The site on this toxin from Alphaproteobacteria poses a problem of mixed chemistry. Hydrophobic side chains are spread over its strands, loops and C-terminal helix, with arginines and acidic residues close beside them, and a binder has to cover the former while leaving the latter either paired or in water. Every structure here is computed, and changes in binding are judged from those predicted interfaces, with no laboratory measurement.

The target sequence is: MKTYDLTAAAEEDLRDIWRYTYETWGSDQADRYFDRIGACFDAVGEGRARSRSFDELPNDVRILRCEHHHIVWLTGDRPIIIAILHERMDFMQRLKDRF

The starting design, a 94-residue minibinder, is: MSSARAFEGLTPREREMFRALLEILELGREMQRAEEAGASDEVLLRYARILTERLDALLERYPDVLETEEGRDIYFAAALFRNIYEAYAMRYGR

Structure prediction before any mutation:
């Protein structure tokens, strides 16, 4: 992992996604999906990812939509991937309405 | 009390958790201001450790909040912020 790191939480998210994808669609689909996620991670690490931020999160936390998930990372010379969230981010919007 | 509308629809436990989360997030904004003002890595690491510890304590204190949809939303937002502050600890803990 030469261009980025994952937190333990992000690694757990990745394992959960693989398990779900494998159990639902089989190993070929899980492998292909992870290749696509891996390409997104590479784009993050190489500084090529288009991203956005939320006002509710720190300025150096960025979000990218990747397939059916959102990749959340801390920017820097060596980005740290924090979480991989399913494409629905309803809880952030609900908290935004209360903040 | 000035935030009564922000608490509308929450159980008493959800209100307590939400209020505690807001206090922790305000400390997080303090960390952001310190970073923008040029605070050292050691100062930023201290903030990250305190914030992580407070978020962990918050999540332990309210283990049954997951029984409602709104409680789950609050819990998972807190978990995301805990993960963010752990990432700061990874970066500044070198």
């Amino acid at each position: 992992m030469k261009t980025y790191d994952l937190t333990a939480a992000a690694e757990e998210d990745l394992r959960d996604i693989w398990r779900y994808t494998y159990e639902t669609w089989g190993s070929d689909q899980a492998d292909r999906y992870f290749d696509r996620i891996g390409a997104c991670f590479d784009a993050v690490g190489e500084g090529r990812a288009r991203s956005r931020s939320f006002d509710e999160l720190p300025n150096d936390v960025r979000i990218l939509r990747c397939e059916h998930h959102h990749i959340v990372w801390l920017t820097g010379d060596r980005p740290i991937i924090i979480a991989i969230l399913h494409e629905r981010m309803d809880f952030m919007q609900r908290l935004k309405d209360r903040f | 009390m000035s935030s009564a509308r922000a608490f509308e629809g929450l159980t008493p436990r959800e209100r307590e958790m939400f209020r505690a989360l807001l206090e922790i997030l305000e400390l997080g904004r303090e960390m952001q201001r310190a970073e923008e003002a040029g605070a050292s890595d050691e100062v930023l690491l201290r903030y990250a450790r305190i914030l992580t510890e407070r978020l962990d304590a918050l999540l332990e204190r309210y283990p049954d909040v997951l029984e409602t949809e709104e409680g789950r939303d609050i819990y998972f937002a807190a978990a995301l912020f805990r993960n963010i502050y752990e990432a700061y600890a990874m970066r500044y803990g070198r």

Binder helix 5 runs from the target's Phe91 and Arg94, past Leu57, to the strand residues Leu74, Ile80 and Ile82. Binder helices 1 and 2 and the loop between them meet the target's C-terminal Arg98 and Phe99. Each mutant is made from the current lead and compared with it, and the starting design is the first lead.

With alanine 87 to arginine, the design is predicted to bind far worse. Binder Ala87, in helix 5, nestles against target Leu74, Ile80 and Ile82, whereas the mutant cannot be placed reliably. A long, charged side chain probably finds neither room nor a polar partner on this hydrophobic patch.

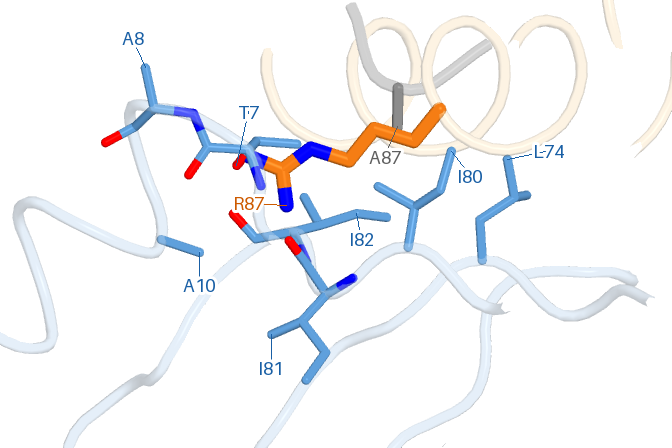
Alanine 87 to arginine is laid onto the lead's pose near target Leu74, Ile80 and Ile82, with the old side chain gray, the new one orange and target residues blue. Dashes in these pictures mark polar contacts in a single prediction; the text follows the consensus of the predictions, so the two can differ.

Alanine 77 to serine, in the same helix, is predicted to bind worse. The alanine touches target Phe91, while the serine touches target Leu95 instead, and binder Asp73 also loses Phe91. A hydroxyl may be poorly satisfied among these nonpolar neighbours.

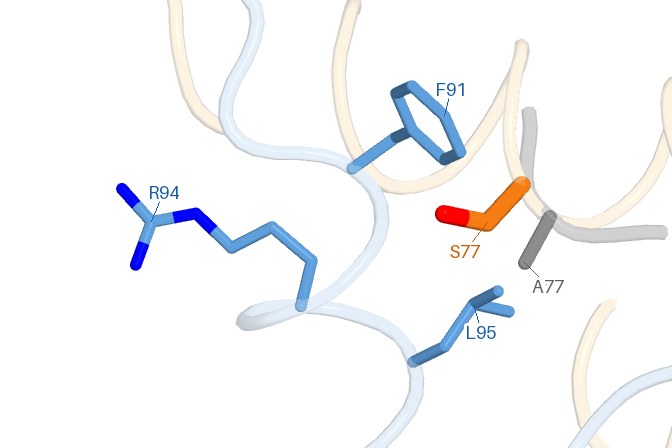
Alanine 77 to serine is shown with target Phe91, Arg94 and Leu95.

Mutating tyrosine 88 to serine makes predicted binding far worse. Binder Tyr88 lies against target Leu74 and Asp60 and hydrogen-bonds to the latter. The mutant has no dependable pose, which suggests that a hydroxyl on a short side chain cannot replace the ring's reach and surface.

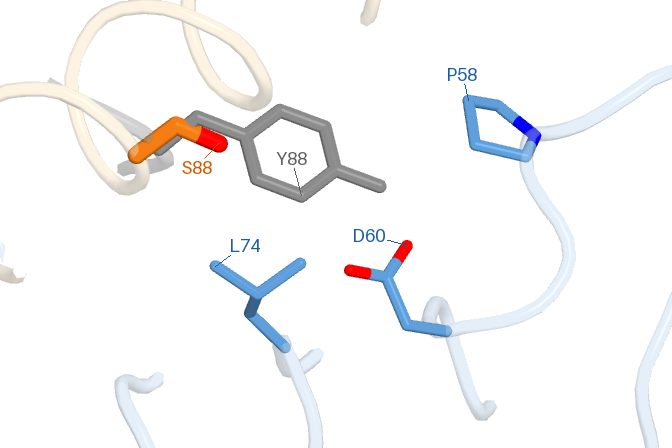
Tyrosine 88 to serine appears beside target Pro58, Asp60 and Leu74.

The mutant carrying aspartate 73 to leucine is predicted to bind worse. Binder Asp73, early in helix 5, touches target Phe91 and forms a salt bridge with target Arg94. Leucine touches both and adds target Leu95, but that nonpolar contact apparently does not repay the lost charge pair.

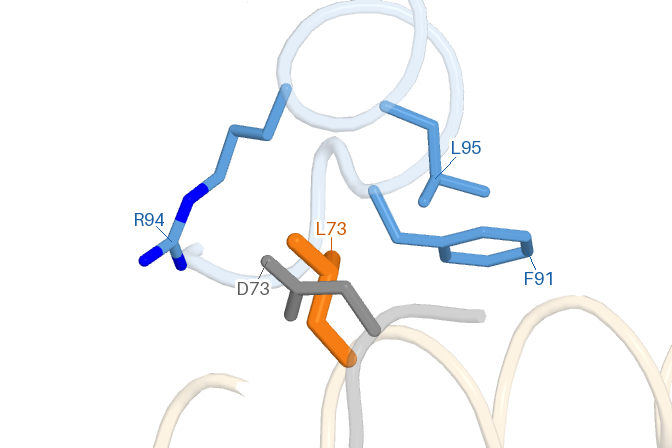
Aspartate 73 to leucine is drawn with target Phe91, Arg94 and Leu95.

For asparagine 83 to methionine, the prediction is worse binding. Either side chain rests on target Ile82 from helix 5, so the larger one gains no partner. Elsewhere, binder Ala87 loses target Ile80 while binder Arg29 gains target Glu56, and these mixed changes offer no clear cause.

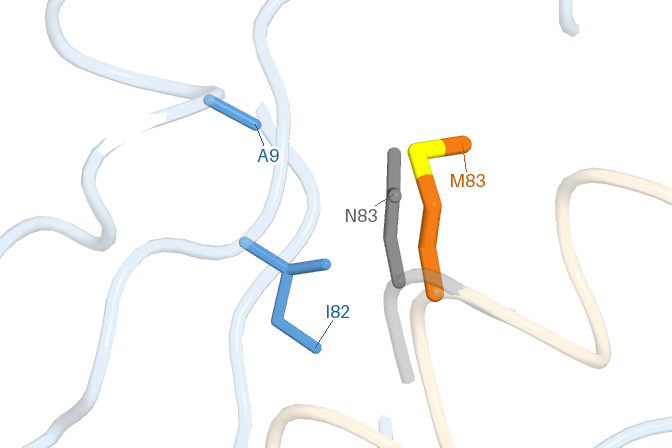
Asparagine 83 to methionine is shown near target Ala9 and Ile82.

Methionine 90 to alanine is predicted to bind far worse. Near the end of helix 5, binder Met90 spans target Thr7 and Ile80. With only a methyl group there, no convincing complex emerges, probably because this end of the helix needs a longer side chain to reach the target.

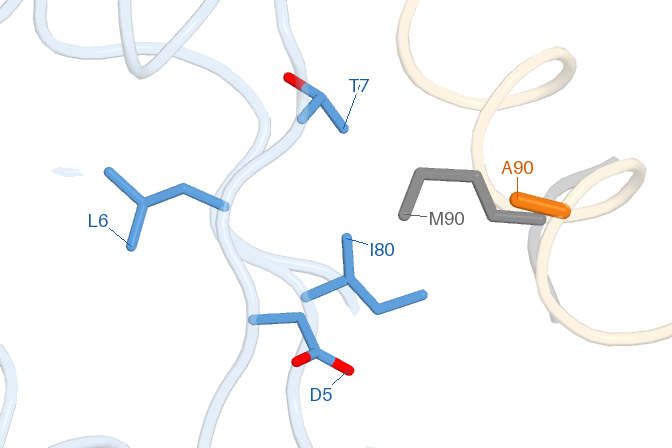
Methionine 90 to alanine appears with target Asp5, Leu6, Thr7 and Ile80.

Changing tyrosine 75 to phenylalanine gives a mutant predicted to bind worse. Neither ring at this helix 5 position keeps a steady hold on the target, so any effect of the hydroxyl is presumably indirect. Binder Phe18 leaves target Arg98 and Phe99, and binder Asp73 leaves target Phe91, but the contacts do not show why.

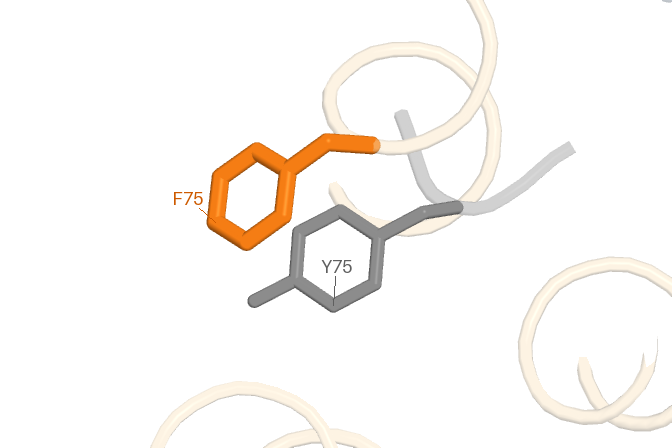
Tyrosine 75 to phenylalanine is shown with no target residue close enough to draw.

Leucine 10 to phenylalanine is predicted to bind about as well as the current lead, and is not kept. Binder Leu10, in the first loop, leans on target Arg98, which the phenylalanine only grazes. Binder Phe18 again loses target Arg98 and Phe99, so that loss alone is a weak explanation for other mutants' results.

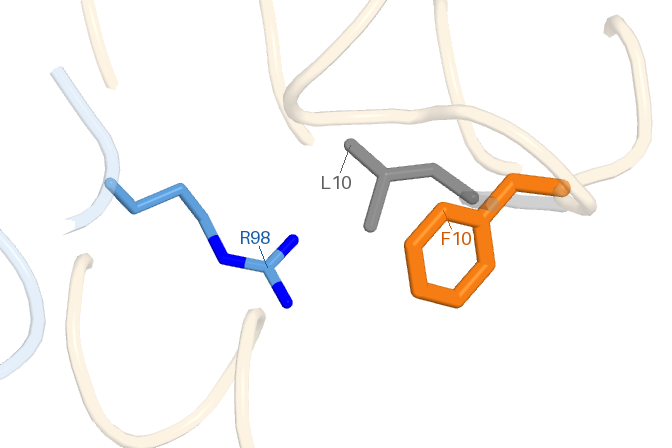
Leucine 10 to phenylalanine is shown by target Arg98, with the old binder laid onto the new pose.

In helix 2, leucine 25 to phenylalanine is predicted to bind worse. The leucine contacts target Phe99, and the ring keeps that contact while also reaching target Leu95. No contact is lost to explain the decline, though the extra bulk may fit less comfortably.

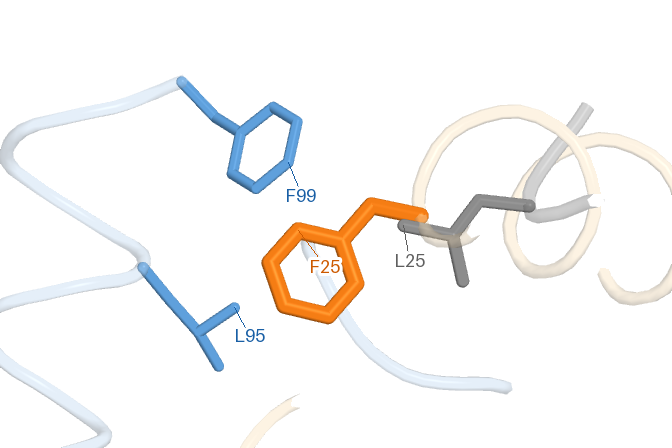
Leucine 25 to phenylalanine is drawn beside target Leu95 and Phe99.

With leucine 80 to glycine, predicted binding is far worse. Binder Leu80 sits against target Leu57, and the mutant's position on the target becomes uncertain. Glycine removes a hydrophobic side chain and may also loosen the middle of helix 5, and this mutant cannot separate the two effects.

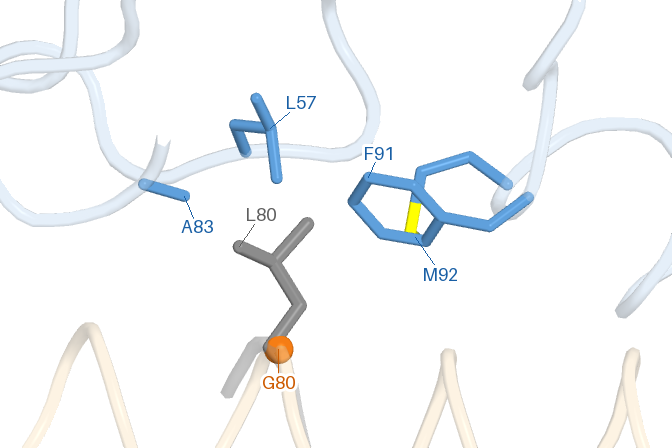
Leucine 80 to glycine appears among target Leu57, Ala83, Phe91 and Met92.

Next door, phenylalanine 81 to arginine is predicted to bind worse. Binder Phe81 also covers target Leu57, whereas the arginine merely brushes target Glu56. A glancing approach to an opposite charge seems a poor trade for hydrophobic packing.

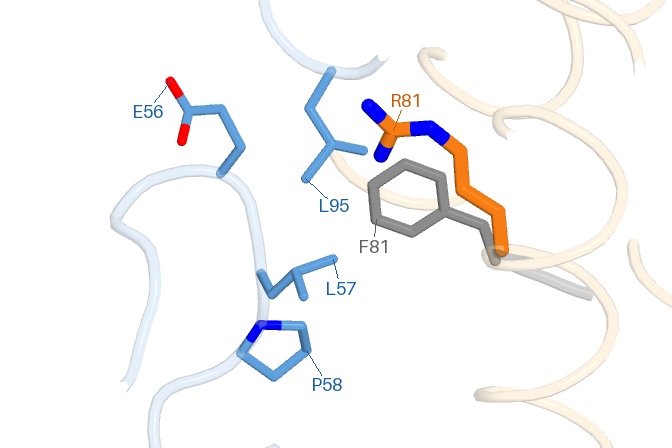
Phenylalanine 81 to arginine is shown with target Glu56, Leu57, Pro58 and Leu95.

Aspartate 73 to alanine yields worse predicted binding. The alanine still touches target Arg94, but gives up the salt bridge and the contact with target Phe91. Since both a small and a large nonpolar replacement fall short, the negative charge is probably what matters at this position.

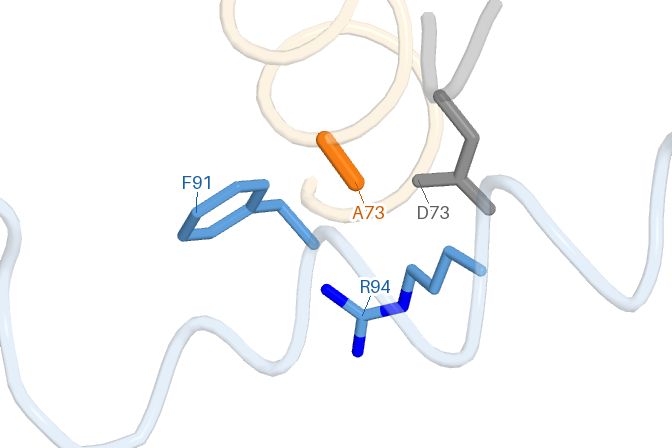
Aspartate 73 to alanine is drawn near target Phe91 and Arg94.

The mutant with arginine 91 to tyrosine is predicted to bind worse. Binder Arg91, late in helix 5, lies along target Leu74 and Ile80 and hydrogen-bonds to the backbone of target Thr75 and Arg78. The mutant settles into no trustworthy pose, perhaps because a rigid ring cannot copy arginine's combination of a flexible stem and a tip rich in hydrogen-bond donors.

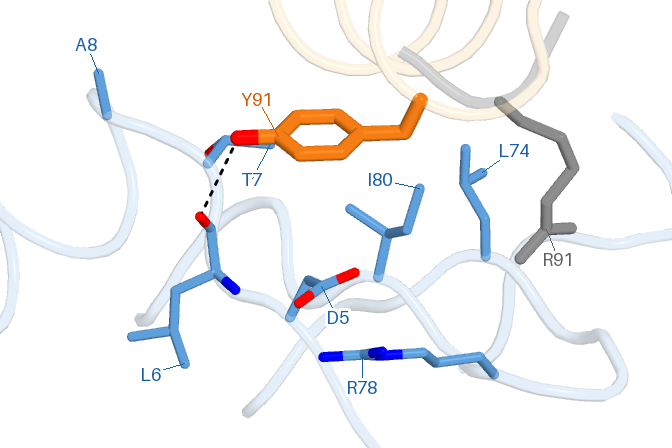
Arginine 91 to tyrosine appears with target residues including Leu74, Arg78 and Ile80.

Methionine 90 to leucine is predicted to bind worse. Leucine retains target Ile80 but loses target Thr7. The penalty is smaller than with alanine, consistent with a position that rewards nonpolar reach, of which the shorter, branched leucine supplies only part.

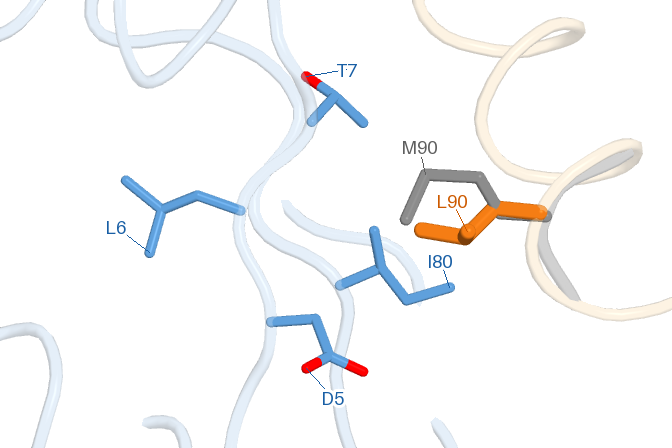
Methionine 90 to leucine is shown beside target Asp5, Leu6, Thr7 and Ile80.

Mutating asparagine 83 to tyrosine leads to worse predicted binding. The ring adds target Ala9 and Ala83 to the existing contact with target Ile82. Farther away, binder Glu69 loses its salt bridge to target Arg94 and binder Asp73 gains one to target Arg98, so fitting the ring may disturb how the helix sits.

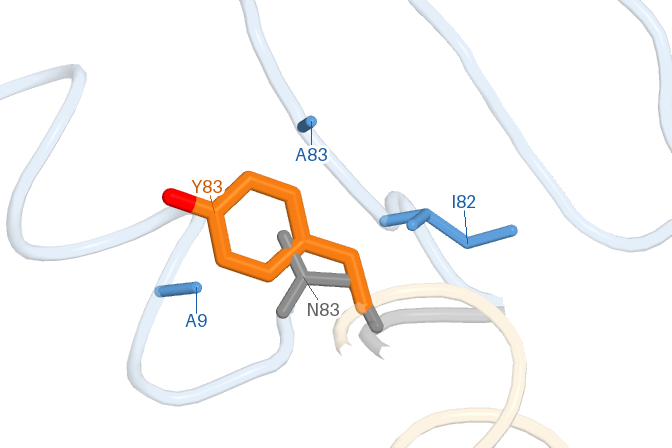
Asparagine 83 to tyrosine is drawn with target Ala9, Ile82 and Ala83.

In the binder's first loop, glutamate 8 to tyrosine is predicted to bind worse. Binder Glu8 makes a backbone hydrogen bond to target Arg98, and the mutant's placement is unresolved. Tyrosine has the same backbone atoms, so that bond does not readily explain the result.

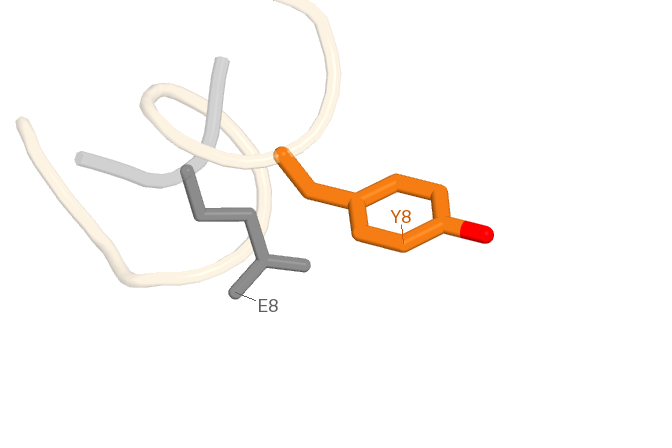
Glutamate 8 to tyrosine is laid onto the lead's pose, with no target residue near enough to draw.

With glutamate 69 to tyrosine, the design is predicted to bind better and becomes the current lead. Binder Glu69, early in helix 5, forms a salt bridge with target Arg94, while the tyrosine has no lasting target contact. The pose shifts: binder Arg19 takes over from Phe18 on target Phe99, binder Arg29 hydrogen-bonds to the backbone of target Leu95 and Asp97, and binder Glu35 no longer sits near the like charge of target Asp60. The gain plausibly comes from this rearrangement, though how the tyrosine prompts it is unclear.

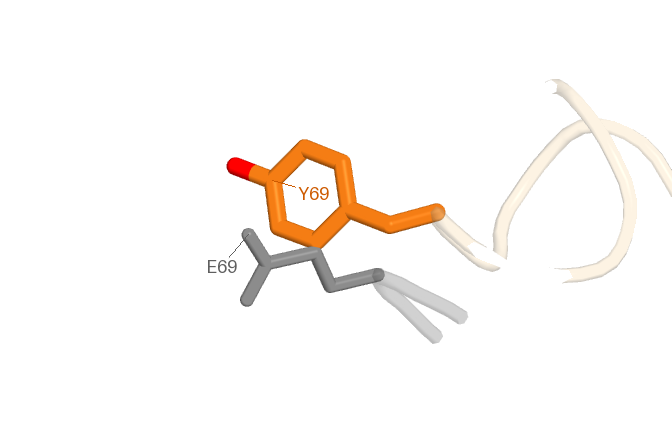
Glutamate 69 to tyrosine is shown with the old binder laid onto the new pose and no target residue close enough to draw.

On this new lead, tyrosine 88 to lysine is predicted to bind worse. Lysine keeps the contact with target Leu74 and turns the hydrogen bond to target Asp60 into a salt bridge, while binder Glu86 loses target Thr7 and Ala8. Taken with the serine mutant, this suggests that the aromatic ring offers something a polar link to target Asp60 cannot replace.

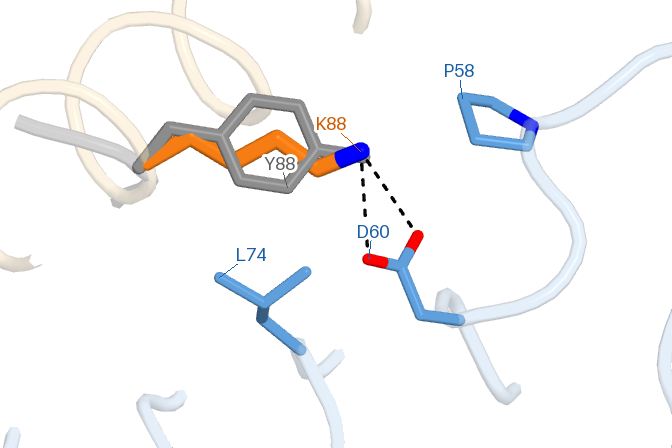
Tyrosine 88 to lysine appears beside target Pro58, Asp60 and Leu74.

Asparagine 83 to glutamine is predicted to bind far better, and is carried forward alongside binder Tyr69. In the current lead, the asparagine only skims target Ala9, Ile82 and Ala83, whereas glutamine, one methylene longer, settles against Ala9. The pose shifts again, restoring the backbone hydrogen bonds of binder Ala6 and Glu8 to target Arg98 and giving up the recently gained contacts of binder Arg19 and Arg29. Modest extra reach with a polar amide may suit this spot better than methionine or tyrosine, although those were tried only without Tyr69.

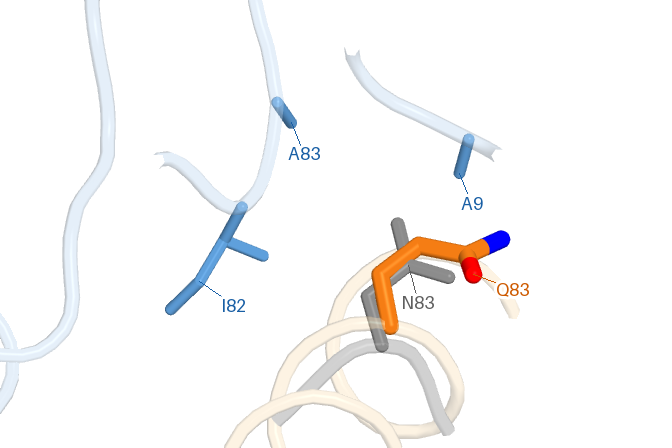
Asparagine 83 to glutamine is drawn with target Ala9, Ile82 and Ala83.

The best design overall combines glutamate 69 to tyrosine with asparagine 83 to glutamine. It is predicted to bind far better than the starting design, and its interface is modelled with confidence.

Its sequence is: MSSARAFEGLTPREREMFRALLEILELGREMQRAEEAGASDEVLLRYARILTERLDALLERYPDVLETYEGRDIYFAAALFRQIYEAYAMRYGR

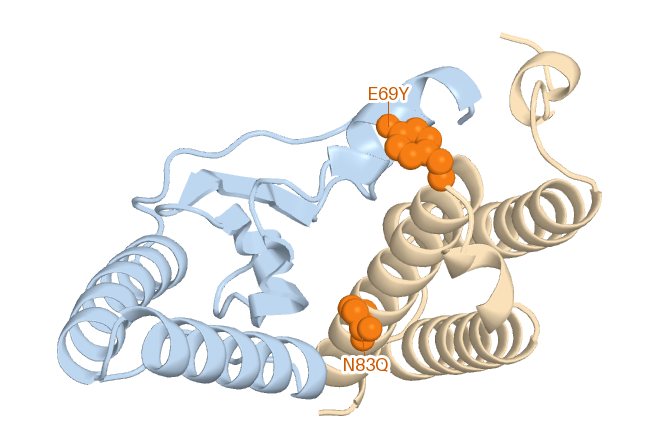
The whole final complex is shown with the target pale blue, the binder pale orange, and binder Tyr69 and Gln83 as orange spheres.

The predictions favor a binder that lays one long, largely nonpolar helix face across this target. In the final model, binder Phe76, Ala77, Leu80 and Phe81 together cover target Leu57, Met89, Phe91 and Met92, and binder Ile84, Ala87 and Tyr88 continue over target Pro58 and the strands. Among the residues tried, the binder does best with small alanines at 77 and 87, substantial hydrophobic side chains at 80 and 81, tyrosine's ring at 88 and methionine's length at 90.

The favored polar residues on the binder are aspartate at 73, opposite target Arg94, glutamine at 83, against target Ala9, and arginine at 91, where it can reach the target backbone. Tyrosine is preferred to glutamate at binder position 69 despite making no steady contact, and the benefit of glutamine is established only in its company. Target Arg98 and Phe99 are held by the binder's N-terminal region and Glu70, and none of the aromatic replacements at binder positions 8, 10 and 25 improves predicted binding.

The predictions argue against putting charge or a hydroxyl in place of the hydrophobic face's nonpolar residues, trimming its large side chains, and removing the acid at binder position 73. They also give little reason to add bulk simply to touch more of the target, since several mutants gain neighbours and are still predicted to bind worse.